# A minibinder against a Hyphomicrobiales nucleotidyl transferase domain protein

The starting design is a 93-residue minibinder that lays a loop and its third helix against the target, a polymerase nucleotidyl transferase domain-containing protein from Hyphomicrobiales. All structures and binding effects here come from computation, not experiment.

Target: MTLEQALQTLRRAEAGLRAKGIVHAGIFGSTARGEQHAASDIDVIVDFDPSARITVYDYVGIKDDIAELFEQPVDVIDRQGLKPHLREPVTRDLVYAF

Starting binder: PSRLQRFMELLRRIFNRLFPGIYFPLPPEPAFAKDPDAMIDRLRGLMRRRGLDVNIDAEDDASLFKGVDPGDPRAFADRIATAAKDTHDFLNQ

The two are predicted to dock like this:
């Protein structure tokens, strides 16, 4: 799956993702660099609305919903929870869909 | 605290280290389990069918899952969240 295909998948789902408390979503990692292979997970990063009070149980449902949008497993990362030393490598490749 | 409560507290402690902004409410302890060991065995069976081989009595992240490398924190956090959801749903059915 190309970066543009992954971004369009997220954009088509924007309304549904916003209803679940997501305010921004993007692609990072090997897909964003064009280095993905068939066994690669798609790396998705999300920003949650801080007022939504997302639970761990909601997070699992959201991960499953995003995986259903793609033909492959996804790795969903809460951007706001990234430790500072991980933030630059992730954001260097990050391309927001919305 | 029961074995399941200690298990969920461990899951919360590890998960909140990785995702401090996500809320992890603990389910209430079951008050009327007649055979807690049989209940735990059923839960372990459910999780094993999903590919999670869990040590309910683990005391740290290194012993929590069999055959899982805790050195990949994102994959590890996903397994933690899945185990938490399975336990939560099991206790609320």

The binder's Phe15, Ile22 and Phe24 gather around target Val56, while its Tyr23 makes backbone hydrogen bonds with target Ile54 and Val56. Helix 3 runs from a salt bridge between Arg74 and target Asp75, past target Lys63, Tyr59 and Val60, to target Tyr57.

Each step modifies the parent, meaning the best design so far. Residues belong to the binder unless marked as the target's, which matters because both chains have an Asp78.

## Helix 1 and the following loop

Step 1. Carrying Met8→Phe + Arg48→Glu, the complex is predicted to be far less stable than the parent's. Met8 in helix 1 only grazes target Tyr57, and Arg48 in helix 2 has no lasting target contact. The variant cannot be placed reliably. A rigid ring or a reversed charge might disturb the binder's fold, but the contacts don't say.

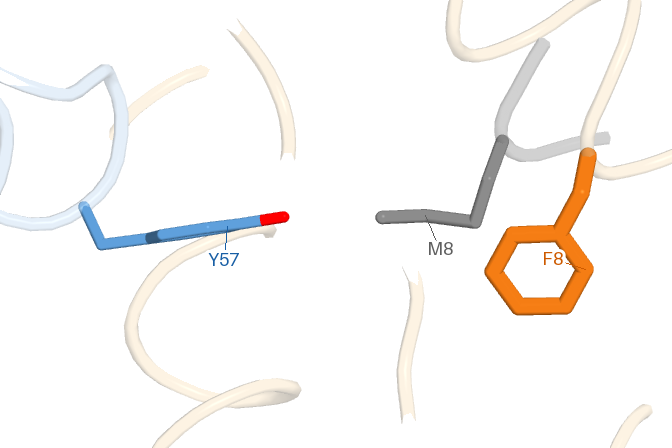
Met8→Phe beside target Tyr57, overlaid on the parent's pose, with the old side chain gray, the new one orange and the target blue. Here and below, any dashes link polar atoms that lie close in one sampled model; some don't hold up in repeat predictions, and the text doesn't count them.

Step 2. I'd call Arg17→Leu + Phe24→Tyr a heavy loser for predicted binding. In the parent, Arg17 of helix 1 brushes target Lys83 and the loop's Phe24 rests against target Val56. No dependable pose emerges. An added hydroxyl may suit that nonpolar spot poorly, though Leu17 could also be responsible.

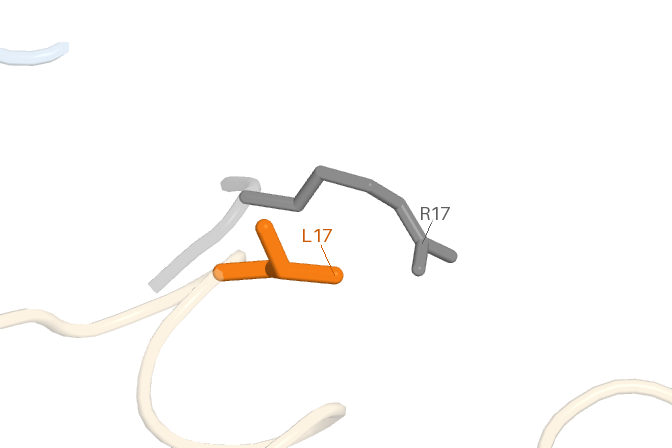
Arg17→Leu overlaid on the parent's pose, with no target residue near enough to draw.

Step 3. By the model's reckoning, Phe19→Met + Pro30→Glu binds more strongly than the parent. Phe19 lies against target Asp78, and Met19 keeps that contact while also reaching target Tyr59, plausibly because a flexible chain fits where a ring cannot. Position 30, also in a loop, stays off the target, and Arg74 loses some contact with target Asp75. Met19 is the more visible explanation, but the pair is untested separately. Both go forward.

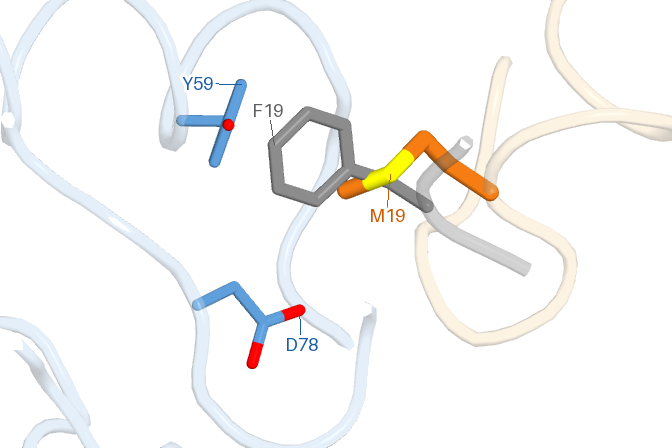
Phe19→Met with target Tyr59 and Asp78.

## The start of helix 3

Step 4. With Gly21→Asn + Arg74→His, the modelled complex appears about as stable as the parent's. Asn21 gives the loop a new hydrogen bond to the backbone of target Gln80. His74 stays against target Ile77 but trades the salt bridge with target Asp75 for a hydrogen bond. The effects may cancel or both be small, and the parent stays.

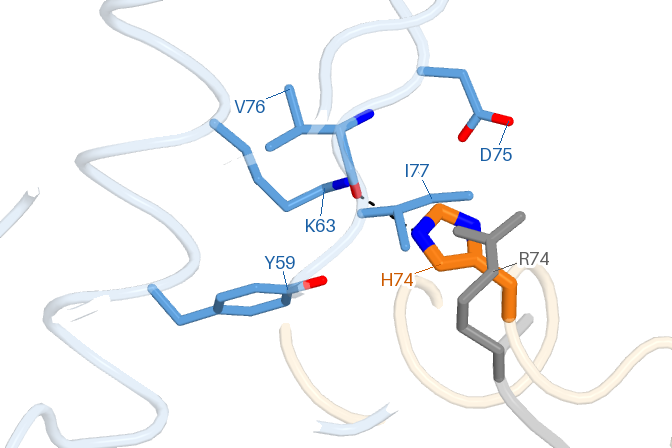
Arg74→His with target Tyr59, Lys63, Asp75, Val76 and Ile77.

Step 5. I'd call Arg49→Asp + Arg74→His neutral for predicted binding, so neither is kept. Position 49 in helix 2 is off the interface either way. This time His74 touches only target Ile77, which suggests the salt bridge to target Asp75 is dispensable.

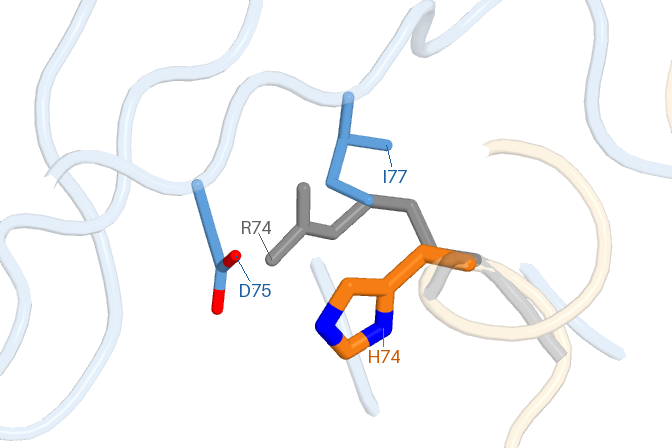
Arg74→His near target Asp75 and Ile77, with the parent overlaid on the new pose.

## The loop and helix 3 around target Val56

Step 6. The model makes Tyr23→Asn + Ala81→Gly a far weaker binder than the parent, with no trustworthy pose. Tyr23 leans on target Thr55 besides pairing backbones, and Ala81 meets target Tyr59. Asparagine could make the same backbone bonds but lacks the ring, while glycine removes a methyl group and tends to loosen helices. Either could matter.

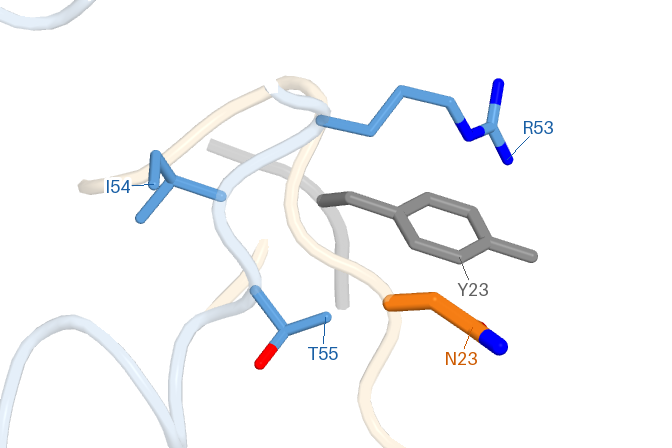
Tyr23→Asn overlaid on the parent's pose, with target Arg53, Ile54 and Thr55.

Step 7. Carrying Tyr23→Trp + Ala84→Asp, the complex is predicted to be much less stable. Its arrangement is uncertain. Tryptophan keeps an aromatic ring at 23, but perhaps one that fits differently against target Thr55. Ala84 in helix 3 touches target Val56, so aspartate would put a charge against a hydrocarbon side chain, a likely cost in itself.

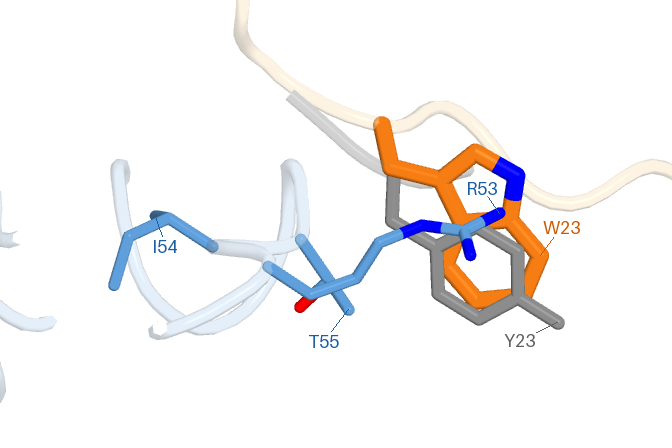
Tyr23→Trp with target Arg53, Ile54 and Thr55.

Step 8. I'd call Phe24→Leu + Ala81→Gly a major loser in the predictions. Both trim nonpolar side chains, one facing target Val56 and the other target Tyr59, and no convincing pose remains. Gly81 has now appeared in two large losses, which makes it suspect without clearing Leu24.

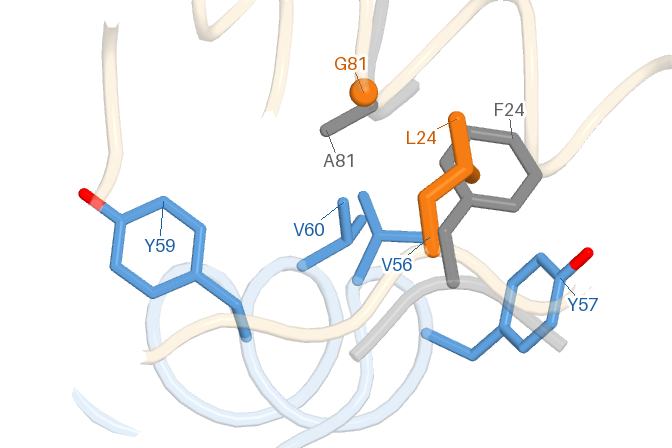
Phe24→Leu + Ala81→Gly with target Val56, Tyr57, Tyr59 and Val60.

## Charged positions on helices 2 and 3

Step 9. By the model's reckoning, Asp78→Lys + Lys85→Asn binds far more weakly, and its placement is unresolved. In the parent, the binder's Asp78 hydrogen-bonds to target Tyr59 and forms a salt bridge with target Lys63, which a lysine would be expected to repel. Lys85 lies along target Tyr57 and Val60, and the shorter asparagine probably cannot cover them as well.

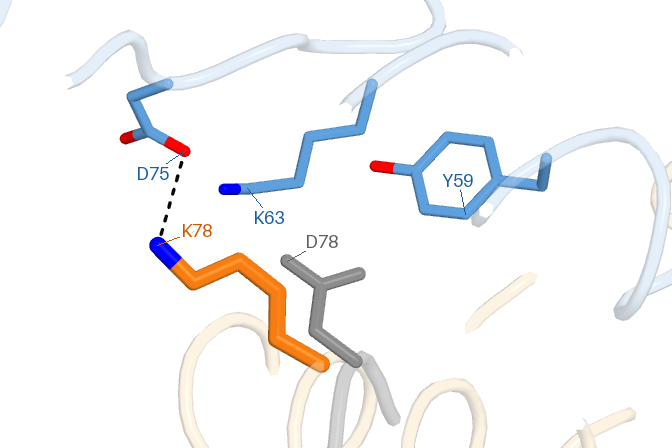
Binder Asp78→Lys with target Tyr59, Lys63 and Asp75.

Step 10. With Arg74→His + Asp86→Val, the computed complex appears more stable than the parent's. His74 again gives up the bridge to target Asp75 and stays on target Ile77. Position 86 in helix 3 makes no regular target contact before or after, but Arg50 in helix 2 gains a salt bridge with target Asp64. Since His74 came out neutral in two other pairings, I suspect an indirect effect of Val86, alone or with the histidine. Both join the parent.

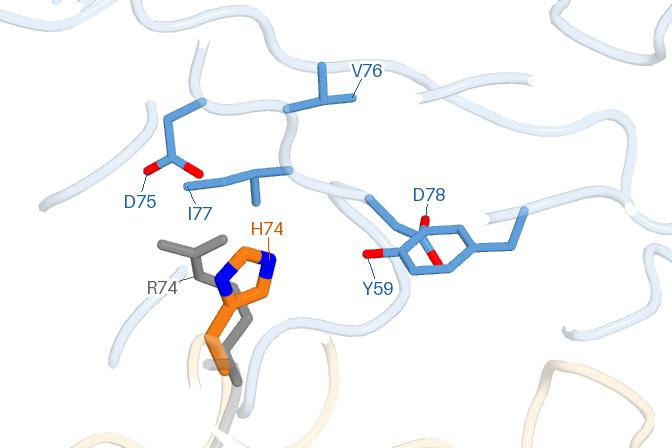
Arg74→His with target Tyr59, Asp75, Val76, Ile77 and Asp78.

Step 11. I'd call Leu18→Ile + Arg50→Ser a loser for predicted binding. Ile18 in helix 1 picks up a faint contact with target Gly81, while Ser50, short and uncharged, loses the bridge to target Asp64. That lost bridge is the likelier cause.

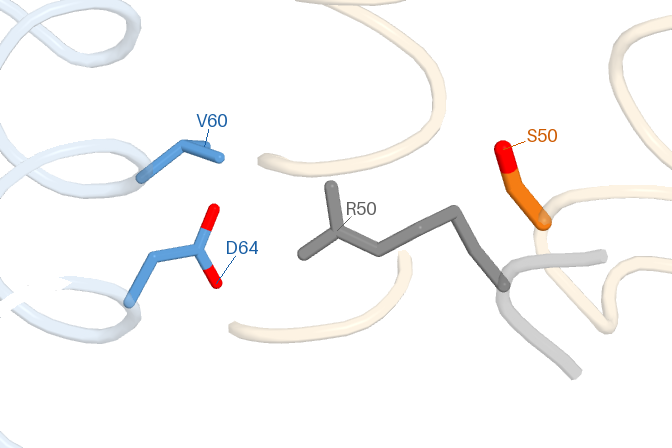
Arg50→Ser with target Val60 and Asp64.

Step 12. The model rates Phe24→Trp + Asp78→Glu a much weaker binder than the parent. Trp24 holds onto target Val56 and adds a hydrogen bond to target Tyr57. Glu78 keeps the bridge to target Lys63 and no longer crowds the like charge of target Asp75, but drops the hydrogen bond to target Tyr59. Side-chain fit may matter at both positions, though these modest contact changes hardly explain so large a loss.

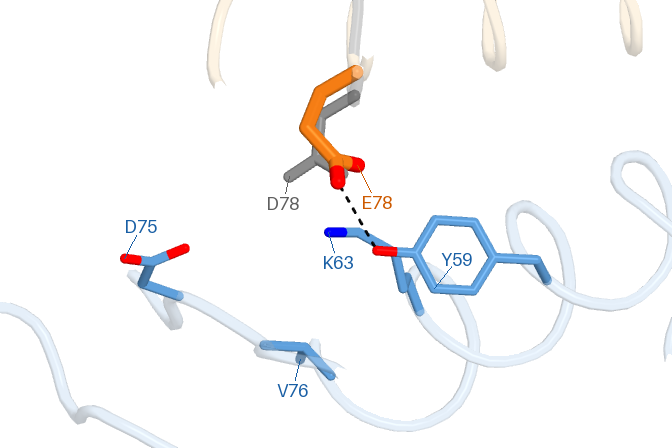
Binder Asp78→Glu with target Tyr59, Lys63, Asp75 and Val76.

## Loop positions 21 to 23 and their helix partners

Step 13. Carrying Gly21→Asn + Pro73→Glu, the complex is predicted to be more stable. Two positions that made no lasting contact now reach the target: Asn21 hydrogen-bonds to target Asp78, and Glu73 in helix 3 skims target Lys83, an opposite charge. His74 gains a hydrogen bond to target Asp75, while Met19 leaves target Asp78. Asn21 found a different partner in the neutral step 4, so its value may depend on its surroundings. Both substitutions are kept.

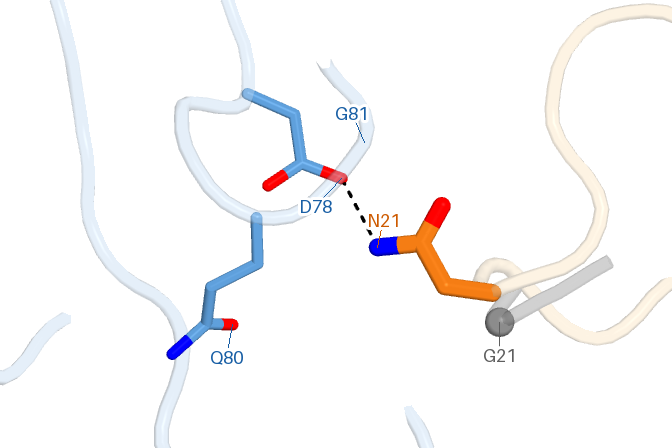
Gly21→Asn with target Asp78, Gln80 and Gly81.

Step 14. I'd call Asn21→Leu + Tyr23→Leu a severe loser for modelled binding, and it yields no reliable pose. Leucine cannot supply Asn21's hydrogen bond to target Asp78, and at 23 it replaces a ring that now lies against both target Arg53 and Thr55. Three different replacements of Tyr23 have accompanied large losses, though never alone.

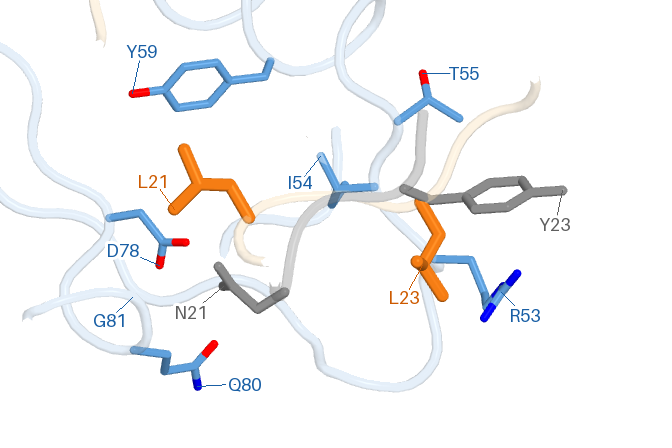
Asn21→Leu + Tyr23→Leu overlaid on the parent's pose, with target Arg53, Ile54, Thr55, Tyr59, Asp78, Gln80 and Gly81.

Step 15. By the model's reckoning, Ile22→Tyr + Arg50→Met binds more weakly than the parent. Ile22 nestles among target Thr55, Val56 and Tyr59. Tyr22 keeps only the last of these, reaching instead to target Phe48 and Ile54 and hydrogen-bonding to target Asp78. Met50 loses the bridge to target Asp64. The new contacts apparently don't repay what is given up.

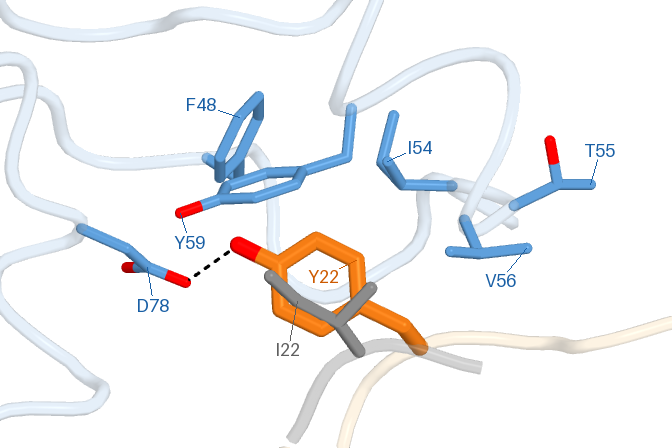
Ile22→Tyr with target Phe48, Ile54, Thr55, Val56, Tyr59 and Asp78.

Step 16. With Ile22→Ser + Arg50→Glu, the predicted complex is far less stable and has no well-defined pose. Serine would leave a gap beside target Val56 and Tyr59, and glutamate would face target Asp64 with the same charge. Either could explain a steeper fall than in step 15.

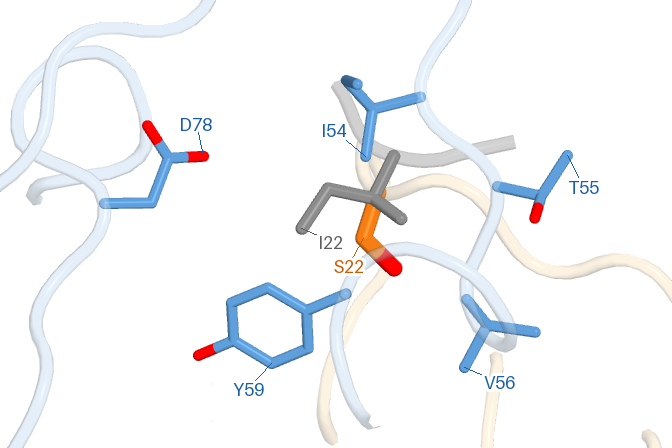
Ile22→Ser overlaid on the parent's pose, with target Ile54, Thr55, Val56, Tyr59 and Asp78.

## The whole interface

The best design comes from step 13 and carries Phe19→Met + Gly21→Asn + Pro30→Glu + Pro73→Glu + Arg74→His + Asp86→Val. It is predicted to bind far better than the starting design, with a confidently modelled interface.

Final binder: PSRLQRFMELLRRIFNRLMPNIYFPLPPEEAFAKDPDAMIDRLRGLMRRRGLDVNIDAEDDASLFKGVDPGDEHAFADRIATAAKVTHDFLNQ

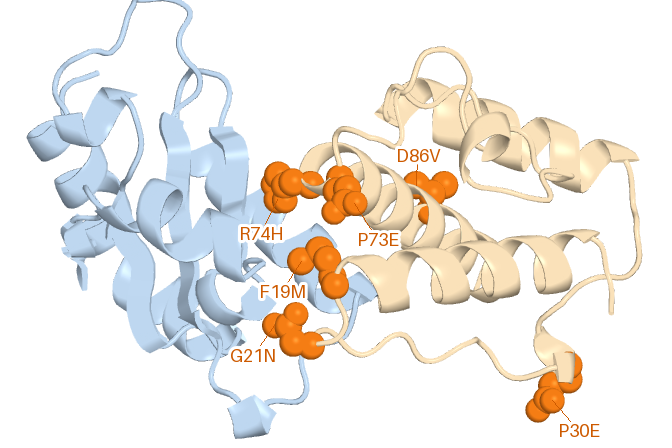
The final complex, with the target pale blue, the binder pale orange and side chains that differ from the start as orange spheres.

Substitutions always came in pairs, so preferences at single positions are inferences. The predictions favor close nonpolar cover of target Val56, Tyr57 and Tyr59: Phe15, Met19, Ile22, Phe24 and Pro25 from one side, and small Ala81 and Ala84 with the longer Lys85 and His88 from helix 3. They also favor Tyr23, its backbone paired with target Ile54 and Val56 and its ring against target Arg53 and Thr55.

Around that patch, they favor a short acid at binder position 78 for target Tyr59 and Lys63, and arginine at 50 for target Asp64. Asn21 offers a hydrogen bond to target Asp78, and histidine suffices at 74, by target Asp75 and Ile77.

On this evidence, avoid resizing positions 22 to 24, putting glycine at 81 or a charge at 84, lengthening the acid at 78, and removing or reversing the charges that face target Lys63 and Asp64.